# Nanobody mutations against an Arabidopsis GST C-terminal domain-containing protein

The target was a GST C-terminal domain-containing protein from Arabidopsis.

Target sequence: MNVGFVSMARADEKGREVLAEKARELIMYLEKELVGKDYFGGKTVGFLDFVAGSLIPFCLERGWEGIGLEVITEEKFPEFKKWVRNLEKVEIVKDCVPPREKHVEHMNYMTERVRSS

Starting nanobody, numbered sequentially rather than by an antibody scheme: QVQLQESGGGLVQPGGSLRLSCAASGSISDYNRVGWYRQAPGKQREPVAISLGKGITVYAEPVKGRFTISRDNAQNKVYLQMNSLKPEDTAVYYCWLVDLWDFDFSWGQGTQVTVSS

Predicted starting complex, target first:
């Protein structure tokens, strides 16, 4: 089951809810791993943070937000959300990630394009 | 969707070197994360190296100091220079690309690297 942007954007409301729940199951493993840590490697940013960051908060999550879908919430995933805030403060991350608000706006526009095709 | 094709794998003795290449069918930009994963027999795929763009690279601990990822955005190519190869580096190596801006993910078909006497 693909939890990516195109699959989510094209699904009907029921299908999106099923996909969102599968995504939350995957995020829960990350949430548990982050308990007591600032980063996956502990106190400092490392390789796994850059890999996971590239795939999830800076890609998947922004796509979901552009669709208008709230998959990851502070209430359910507080350690994940803390981790994203920590990542966004890392200088080299800030240099290599699109501005959040403009990126989400772009993904909202892309949602309409995907649904129209 | 960008298509990726790896090449440059082969059989090499311990201590030897190989250079893997990955040709992308579309443009590579600074908002593209590019990287290499490997999968040894009976093991899960593991990330090896990632290029965040703007000359920023990150490596998994087992390969740090021995492998170098590079990219040529103008030629739509990604490289992995592998030096001081060890038998435990034996795996299928996959090129990987994430387009953060348009939210697209691409994965190559892999190239075999075998390090054996």
């Amino acid at each position: 089951m693909n939890v990516g942007f195109v699959s989510m954007a094209r699904a009907d409301e029921k299908g999106r809810e099923v996909l969102a729940e599968k995504a939350r199951e995957l995020i829960m493993y990350l949430e548990k791993e982050l308990v007591g840590k600032d980063y996956f490697g502990g106190k400092t940013v490392g390789f796994l943070d850059f890999v996971a960051g590239s795939l999830i908060p800076f890609c998947l999550e922004r796509g979901w937000e552009g669709i208008g879908l709230e998959v990851i919430t502070e209430e359910k995933f507080p350690e994940f959300k803390k981790w994203v805030r920590n990542l966004e403060k890392v200088e080299i991350v800030k240099d290599c990630v699109p501005p959040r608000e403009k990126h989400v706006e772009h993904m909202n526009y892309m949602t309409e394009r995907v649904r129209s095709s | 969707q960008v298509q990726l094709q790896e090449s440059g794998g082969g059989l090499v003795q311990p201590g030897g070197s190989l250079r893997l290449s990955c040709a992308a069918s579309g443009s590579i930009s600074d908002y593209n994360r590019v990287g290499w994963y490997r999968q040894a027999p009976g093991k899960q795929r593991e990330p090896v190296a990632i290029s965040l763009g703007k000359g920023i690279t990150v490596y998994a601990e087992p390969v740090k100091g021995r492998f170098t990822i590079s990219r040529d955005n103008a030629q739509n190519k990604v490289y992995l220079q592998m030096n001081s190869l060890k038998p435990e580096d034996t795996a299928v190596y996959y090129c990987w690309l994430v387009d953060l801006w348009d939210f697209d993910f691409s994965w190559g078909q892999g190239t075999q690297v075998t390090v054996s006497s």

None of these binders was made or tested, and every structure and binding effect described here is a prediction.

## Candidate 1

The binder received p.Arg33Lys/p.Phe103Leu. In CDR1, Arg33 had hydrogen-bonded to target Ser54 and the Cys96 backbone; in CDR3, Phe103 had rested against target Phe5, Cys59, Leu60 and Met107. With this pair, predicted binding came out stronger than for the starting design, and the candidate became the running best.

Lys33 kept the bond to Cys96 but not to Ser54, while Leu103 settled among target Cys59, Arg62, His103 and Met107. Leucine may fit that recess more easily, though neither mutation was tried alone.

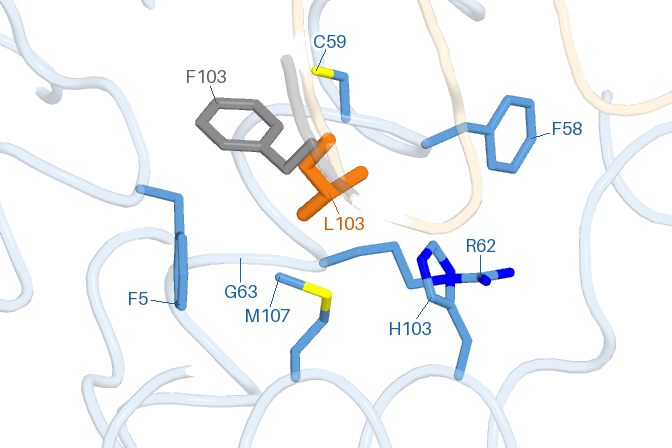
Binder p.Phe103Leu near target Phe5, Cys59, Arg62, His103 and Met107, with the old side chain gray, the new one orange and target residues blue. The close-ups each come from a single predicted structure, whose polar contacts are dashed; a bond that most other predictions lack is treated as absent in the text.

## Candidate 2

Next came p.Gly53Thr in CDR2, where glycine had only grazed target Ile92 and Cys96. Predicted affinity following this mutation turned out far lower, and it was set aside.

Thr53 reached target Cys96, but binder Lys54 lost target Asp95 and Cys96, and binder Ile50 lost target Val51. In this setting, the added side chain probably displaced its neighbors.

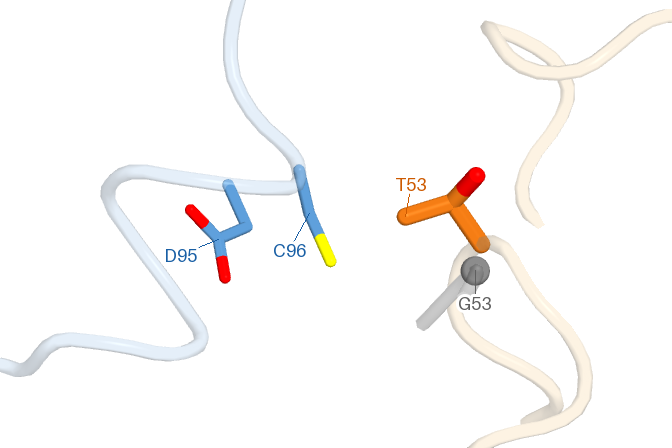
Binder p.Gly53Thr beside target Asp95 and Cys96.

## Candidate 3

The mutation p.Trp101Tyr replaced a CDR3 ring that lay against target Pro98, Lys102, His103 and His106, hydrogen-bonding to both histidines. Our model estimated that it left binding essentially unchanged, so tryptophan stayed.

Tyr101 held only a backbone hydrogen bond to target His106. Binder Lys54 gained a bond to the target's Asp95 backbone, which may have compensated, but the contacts do not readily explain such tolerance.

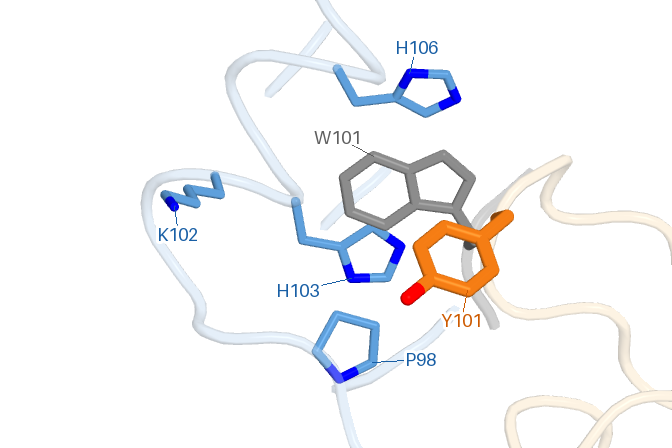
Binder p.Trp101Tyr among target Pro98, Lys102, His103 and His106.

## Candidate 4

This candidate combined p.Lys33Asn/p.Gly53Thr/p.Tyr59Leu/p.Leu100His. Lys33 had touched target Ser54 and Cys96, and Leu100 target Phe58, Cys59, Val97 and Pro98; Gly53 and Tyr59 had been marginal. With all four, modelled binding came out stronger, giving a new running best.

Asn33 and His100 both hydrogen-bonded to target Ser54, and His100 also bonded to the backbones of Ser54 and Cys96. Thr53 met target Asp95 and Cys96, while Leu59 stayed peripheral. Satisfying polar groups within a largely nonpolar surface plausibly helped, although no single mutation can be credited. The threonine that was costly alone was accommodated in this company.

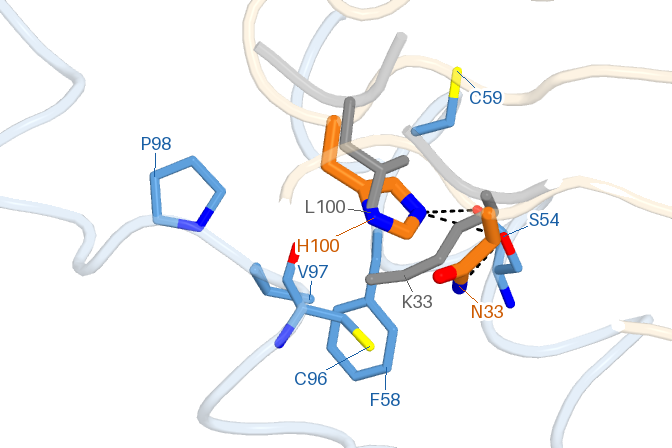
Binder p.Leu100His/p.Lys33Asn around target Ser54, Phe58, Cys96 and Val97.

## Candidate 5

With p.Asn33His, a ring replaced the small amide hydrogen-bonded to target Ser54. Computed affinity turned out much lower, and Asn33 was retained.

His33 preserved that bond and added contact with target Cys96, yet binder Tyr31, Leu52 and Val98 lost target Val97, Cys96 and Leu55, respectively. The ring may have been too bulky for a site shared with binder His100.

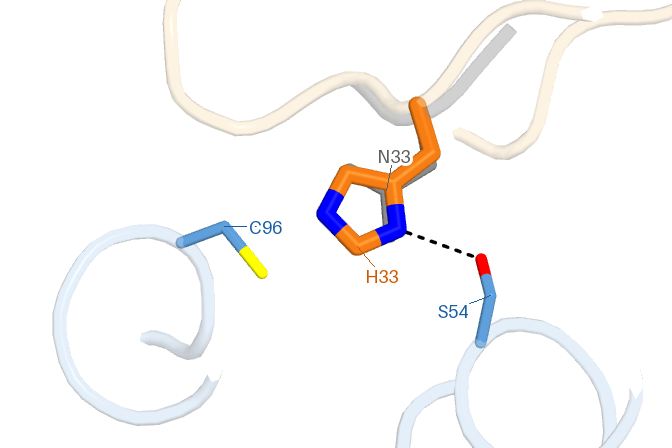
Binder p.Asn33His next to target Ser54 and Cys96.

## Candidate 6

In CDR2, p.Ile50Val shortened a side chain lying across Phe47, Phe50 and Val51 of a target helix. Our model estimated that this sharply diminished binding, and the running best stood.

Val50 reached only Phe47. Binder Pro47 also lost target Val51, and binder His100 its bond to the target's Ser54 backbone. Removing a single carbon apparently left the hydrophobic patch underfilled and loosened the surrounding fit.

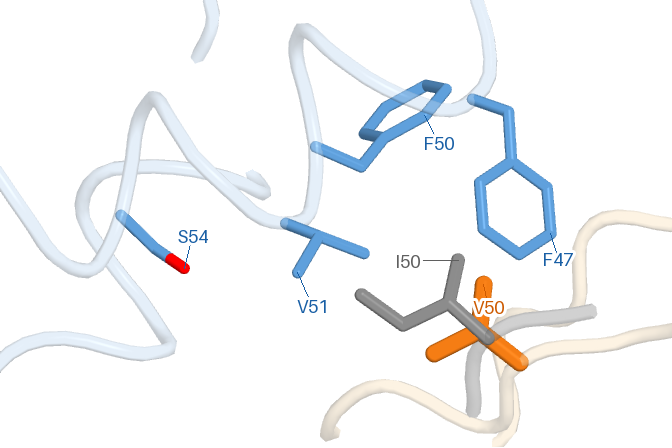
Binder p.Ile50Val facing target Phe47, Phe50, Val51 and Ser54.

## Candidate 7

The set here was p.Ile56Tyr/p.Leu59Pro/p.Asp99Pro/p.Trp101Tyr. Ile56 had touched target Ile92, and Trp101 target Pro98, His103 and His106; Leu59 and Asp99 had scarcely met the target. With these mutations, predicted binding came out far weaker, and none was kept.

Tyr56 gained a hydrogen bond to target Asp95, but Tyr101 lacked tryptophan's bonds, and binder Tyr31 left target Cys96, Val97 and Pro98. The prolines, which restrict the backbone, may have distorted the binder, though the cause was not isolated.

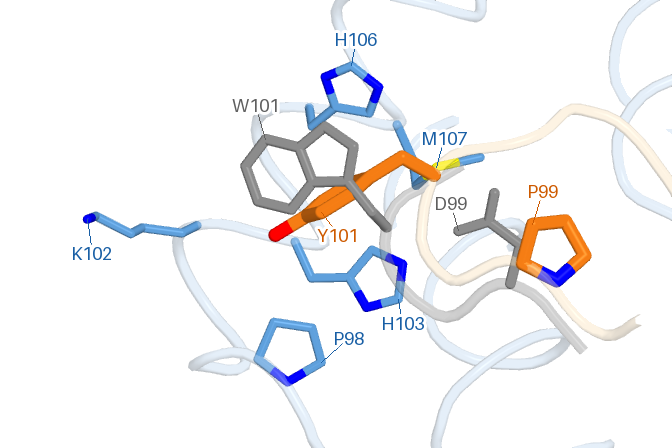
Binder p.Trp101Tyr/p.Asp99Pro near target Pro98, Lys102, His103 and His106.

## Candidate 8

The mutation p.Val58Leu lengthened a CDR2 side chain resting on target Phe47 and Phe50. Predicted affinity turned out higher, and this became the running best.

Leu58 kept both phenylalanines and extended to target Gly46. Elsewhere, binder Lys54 gained target Ile92 and binder Leu103 gained target Phe5. The longer side chain probably covered the aromatic patch more completely without introducing a polar group.

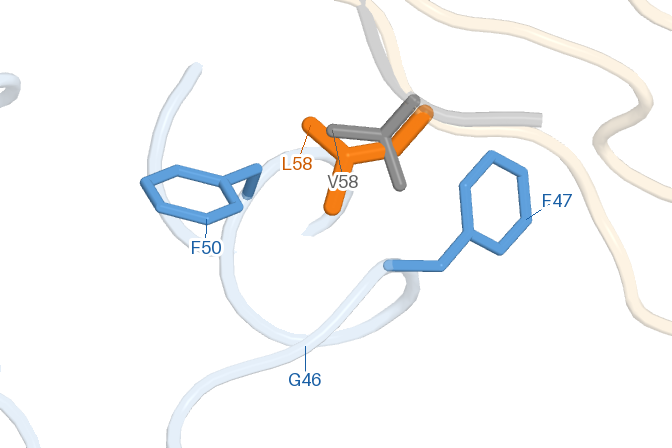
Binder p.Val58Leu against target Gly46, Phe47 and Phe50.

## Candidate 9

In CDR1, p.Tyr31Phe removed the hydroxyl from a ring that lay along target Cys96, Val97 and Pro98 and hydrogen-bonded to Lys102. Our model estimated that binding hardly changed, and tyrosine remained.

Phe31 preserved the packing without the hydrogen bond, suggesting that the ring did most of the work.

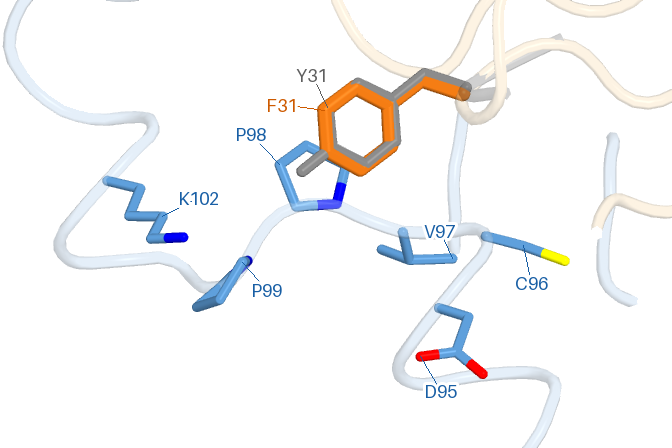
Binder p.Tyr31Phe alongside target Cys96, Val97, Pro98 and Lys102.

## Candidate 10

The same Tyr31, spanning target Cys96 to Pro98 and bonded to Lys102, was altered by p.Tyr31Asp. With aspartate, computed binding came out much weaker, and the mutation was dropped.

Asp31 merely brushed target Cys96 and formed no salt bridge with Lys102. A short, charged side chain presumably could not replace a ring on this nonpolar stretch.

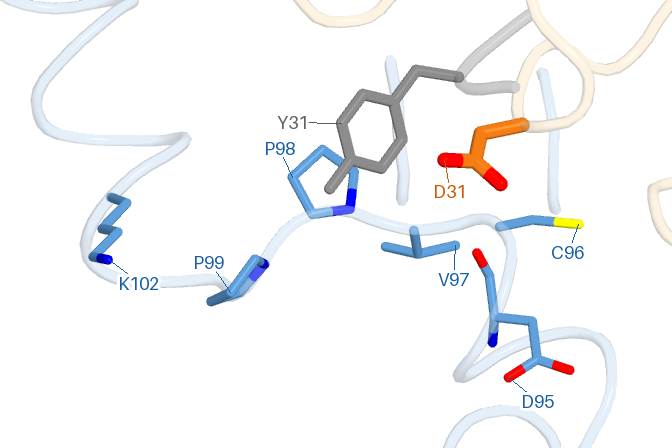
Binder p.Tyr31Asp alongside target Asp95, Cys96, Pro98 and Lys102.

## Candidate 11

In p.Asn33Ser/p.Ile50Ser, serines replaced the binder's partners for target Ser54 and for the Phe47, Phe50 and Val51 patch. Modelled affinity turned out far lower, and neither was adopted.

The complex could not be placed reliably, so no new contacts could be read. Given the sensitivity to valine, serine at binder position 50 was a likely liability, but position 33 may also have contributed.

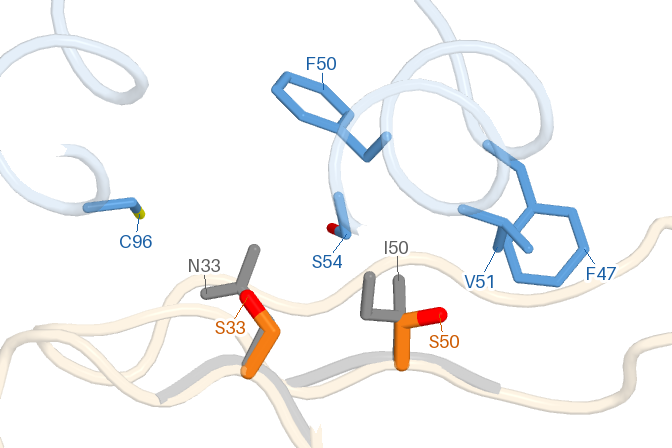
Binder p.Ile50Ser/p.Asn33Ser, overlaid on the earlier design's pose, near target Phe47, Phe50, Val51 and Ser54.

## Candidate 12

CDR3 received p.Trp101Tyr/p.Asp104Asn. Trp101 had engaged target Pro98, His103 and His106, whereas Asp104 had only skimmed target Cys59. Our model estimated that the pair greatly diminished binding, leaving the running best in place.

Tyr101 made backbone hydrogen bonds to both histidines but lost the ring packing, and Asn104 remained marginal. Binder Tyr31 also lost its bond to target Lys102. Since tyrosine had been tolerated in candidate 3, either the changed background or the loss of Asp104 may have mattered.

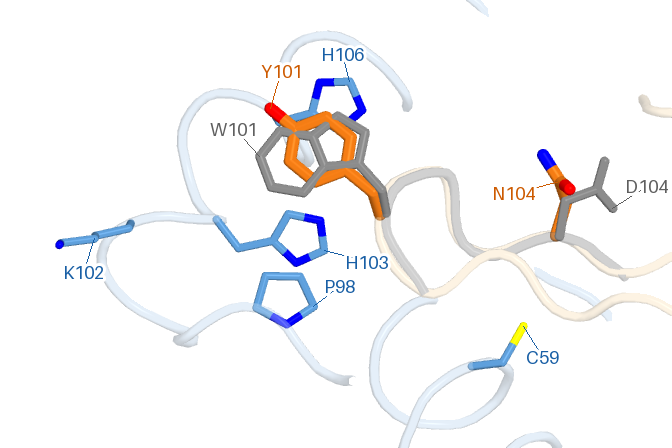
Binder p.Trp101Tyr/p.Asp104Asn near target Cys59, Pro98, His103 and His106.

## Candidate 13

This candidate carried p.Ile50Val/p.Leu52Ile/p.Leu59Phe/p.Leu103Tyr. Ile50 had covered the target's Phe47 patch, Leu52 had touched target Phe50, Ile92 and Cys96, and Leu59 had been peripheral. Leu103 had nestled among target Phe5, Arg62, His103, Met107 and Met110. With this set, predicted binding came out far weaker, and it was discarded.

Val50 retained only target Phe47 and Ile52 only target Phe50, while Tyr103 and Phe59 made glancing contacts. Packing thus thinned in several places, although p.Ile50Val alone might have accounted for the decline.

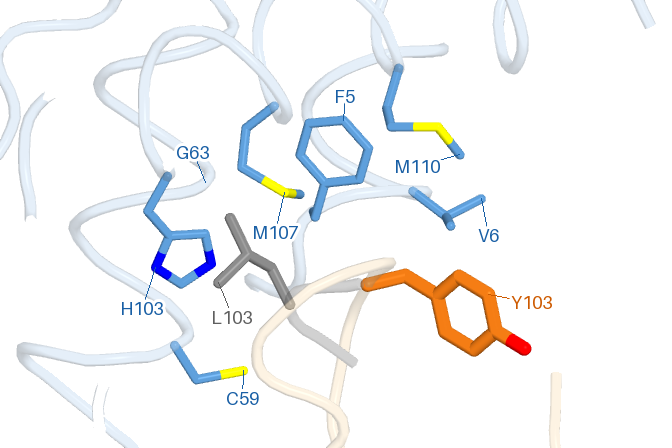
Binder p.Leu103Tyr among target Phe5, Cys59, His103, Met107 and Met110.

## Candidate 14

The pair p.Leu52Thr/p.Phe105Gly altered Leu52, which had bridged target Phe50, Ile92 and Cys96, and Phe105, which had covered target Leu55 and Leu60. Computed affinity turned out much lower, so both original residues stayed.

Thr52 lost Phe50, Gly105 made no lasting contact, and binder Asn33 lost its bond to target Ser54. Uncovering hydrophobic surface at both sites was the likely cost, in unknown proportions.

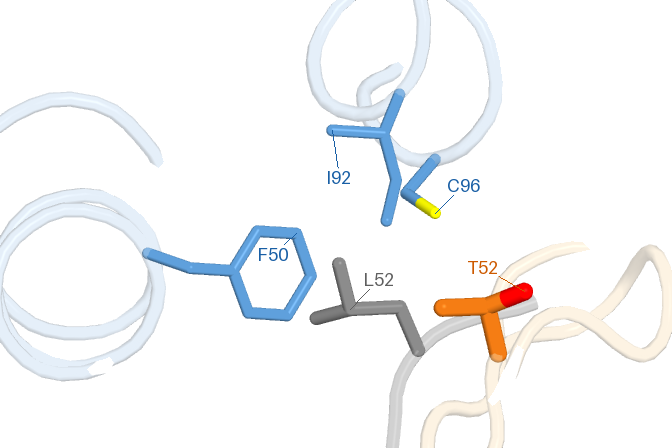
Binder p.Leu52Thr near target Phe50, Ile92 and Cys96.

## Candidate 15

Next was p.Tyr31Thr/p.Asn33Met/p.Ile50Trp/p.Leu58Val. Tyr31 had lain along target Cys96 to Pro98, Asn33 had bonded to target Ser54, and Ile50 and Leu58 had shared target Phe47 and Phe50. Our model estimated that the combination severely diminished binding, and it was not carried forward.

Thr31 disengaged, Met33 could not keep the hydrogen bond, and Val58 lost target Gly46. Trp50 bonded to target Ser54 but shifted to Val51 and Leu55, away from the phenylalanines. Its bulk apparently did not make up for these losses.

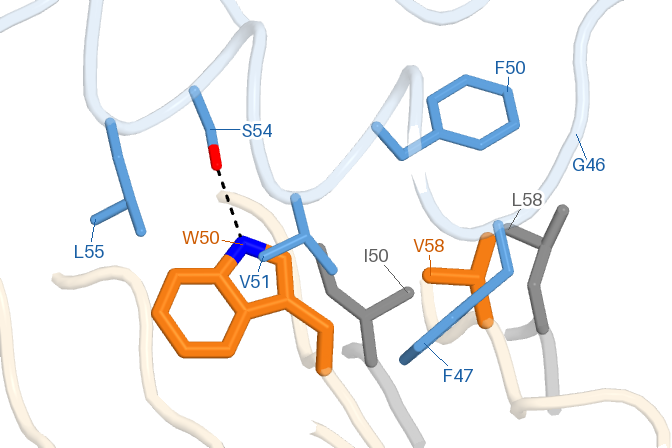
Binder p.Ile50Trp/p.Leu58Val along target Gly46, Phe47, Phe50, Val51, Ser54 and Leu55.

## Candidate 16

The mutations p.Asn33Gln/p.Thr53Val changed the amide bonded to target Ser54 and the threonine against target Asp95 and Cys96. With these, modelled binding came out far weaker, and the running best was unchanged.

Gln33 kept the bond but lost target Cys96, and Val53 kept threonine's partners. Binder Tyr31, Lys54 and Val98 each lost an interaction. The longer amide may have crowded the site, or the hydroxyl may have been missed; the direct contacts explain little.

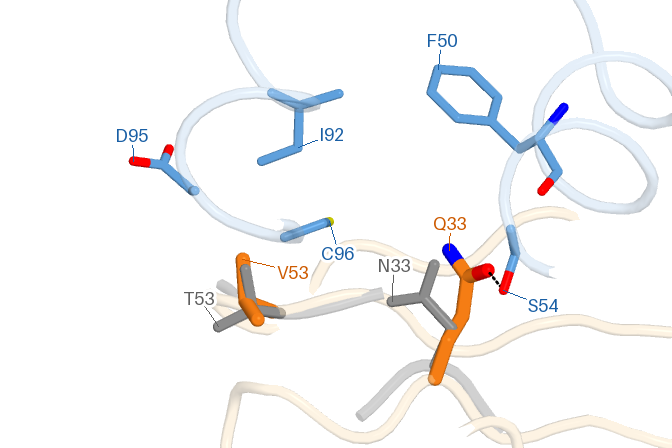
Binder p.Thr53Val/p.Asn33Gln near target Ser54, Ile92, Asp95 and Cys96.

## Candidate 17

The mutation p.Leu59Ile changed a CDR2 residue that only brushed target Phe47. Predicted affinity turned out about the same, and leucine was kept.

Ile59 was equally peripheral, which probably explains why the branching of this side chain mattered so little.

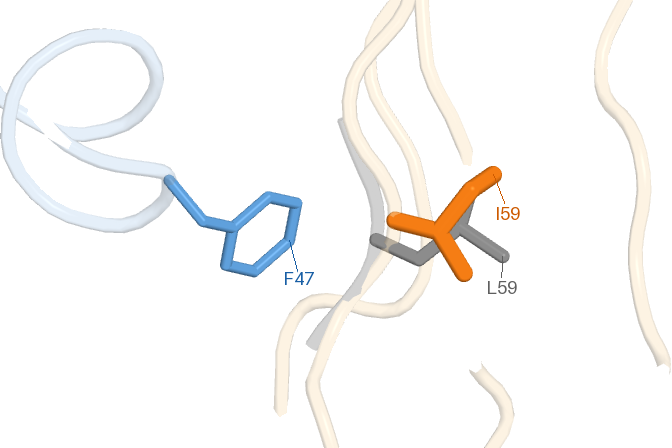
Binder p.Leu59Ile beside target Phe47.

## Candidate 18

Starting residues returned in p.Thr53Gly/p.Leu58Val/p.Leu59Tyr/p.His100Leu. Thr53 had touched target Asp95 and Cys96, Leu58 had reached target Gly46, Leu59 had been marginal, and His100 had bonded to the target's Ser54 and Cys96 backbones. Our model estimated that the reversions diminished binding, and they were not kept.

Gly53 and Val58 covered less surface, and Tyr59 stayed marginal. Leu100 touched target Phe58 and Pro98 and bonded to target His103 through its backbone, but could not reproduce histidine's bonds. That loss may have contributed, although giving up Leu58 could also explain the result.

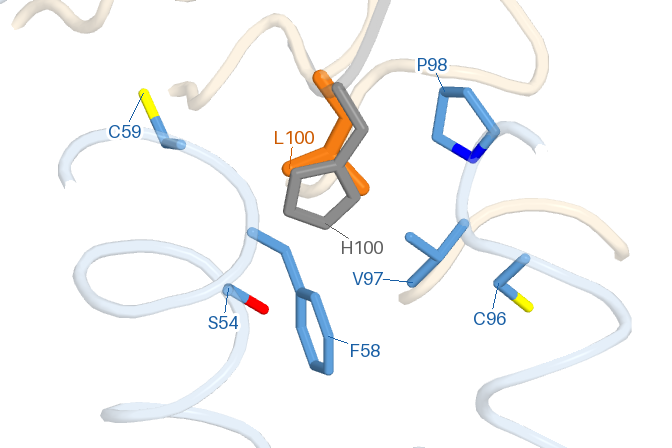
Binder p.His100Leu among target Ser54, Phe58, Cys96, Val97 and Pro98.

## Candidate 19

In p.Thr53Asn/p.Leu59Phe, Thr53 had rested against target Asp95 and Cys96, and Leu59 had skimmed target Phe47. With this pair, computed binding came out about equal to the running best, which was retained.

Asn53 gained a hydrogen bond to the target's Asp95 backbone but lost Cys96, as did binder Leu52, while Phe59 remained peripheral. The new bond may have offset the lost packing.

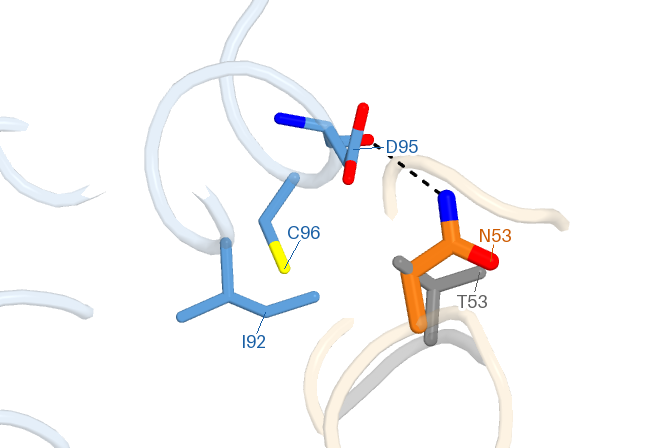
Binder p.Thr53Asn near target Ile92, Asp95 and Cys96.

## What the target favored

The best design overall was candidate 8, carrying p.Arg33Asn/p.Gly53Thr/p.Val58Leu/p.Tyr59Leu/p.Leu100His/p.Phe103Leu relative to the start. It was predicted to bind far better than the starting nanobody, with a confidently modelled interface.

Final sequence: QVQLQESGGGLVQPGGSLRLSCAASGSISDYNNVGWYRQAPGKQREPVAISLTKGITLLAEPVKGRFTISRDNAQNKVYLQMNSLKPEDTAVYYCWLVDHWDLDFSWGQGTQVTVSS

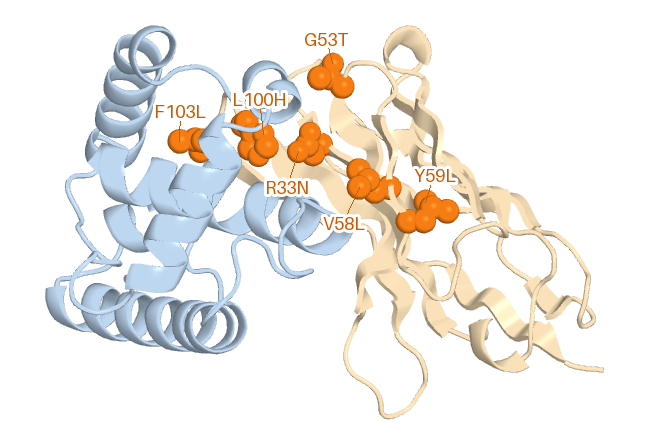
The whole final complex, with the target pale blue, the binder pale orange and side chains that differ from the start as orange spheres.

The predictions favored close aliphatic packing over target Phe47, Phe50 and Val51. Single mutations supported isoleucine at binder position 50 and leucine at 58, each preferred to valine, while binder Leu52 linked this patch to target Ile92 and Cys96. Along target Cys96 to Pro98, they favored an aromatic ring at binder position 31, with the hydroxyl optional.

Around target Ser54, the preferred arrangement was polar: a compact Asn33 with His100 bonding to the target backbone. Near target Asp95, binder position 53 accepted threonine or asparagine in that setting, and binder Lys54 supplied a salt bridge. In CDR3, the best design placed Trp101 against target Pro98, His103 and His106, Leu103 by target Met107 and Met110, and Phe105 over target Leu55 and Leu60, though their individual contributions were less certain.

Binder position 59 tolerated several hydrophobic residues. The predictions argued against shrinking the hydrophobic anchors, putting aspartate at position 31, enlarging Asn33 next to His100, or adding a side chain at position 53 without regard to its neighbors.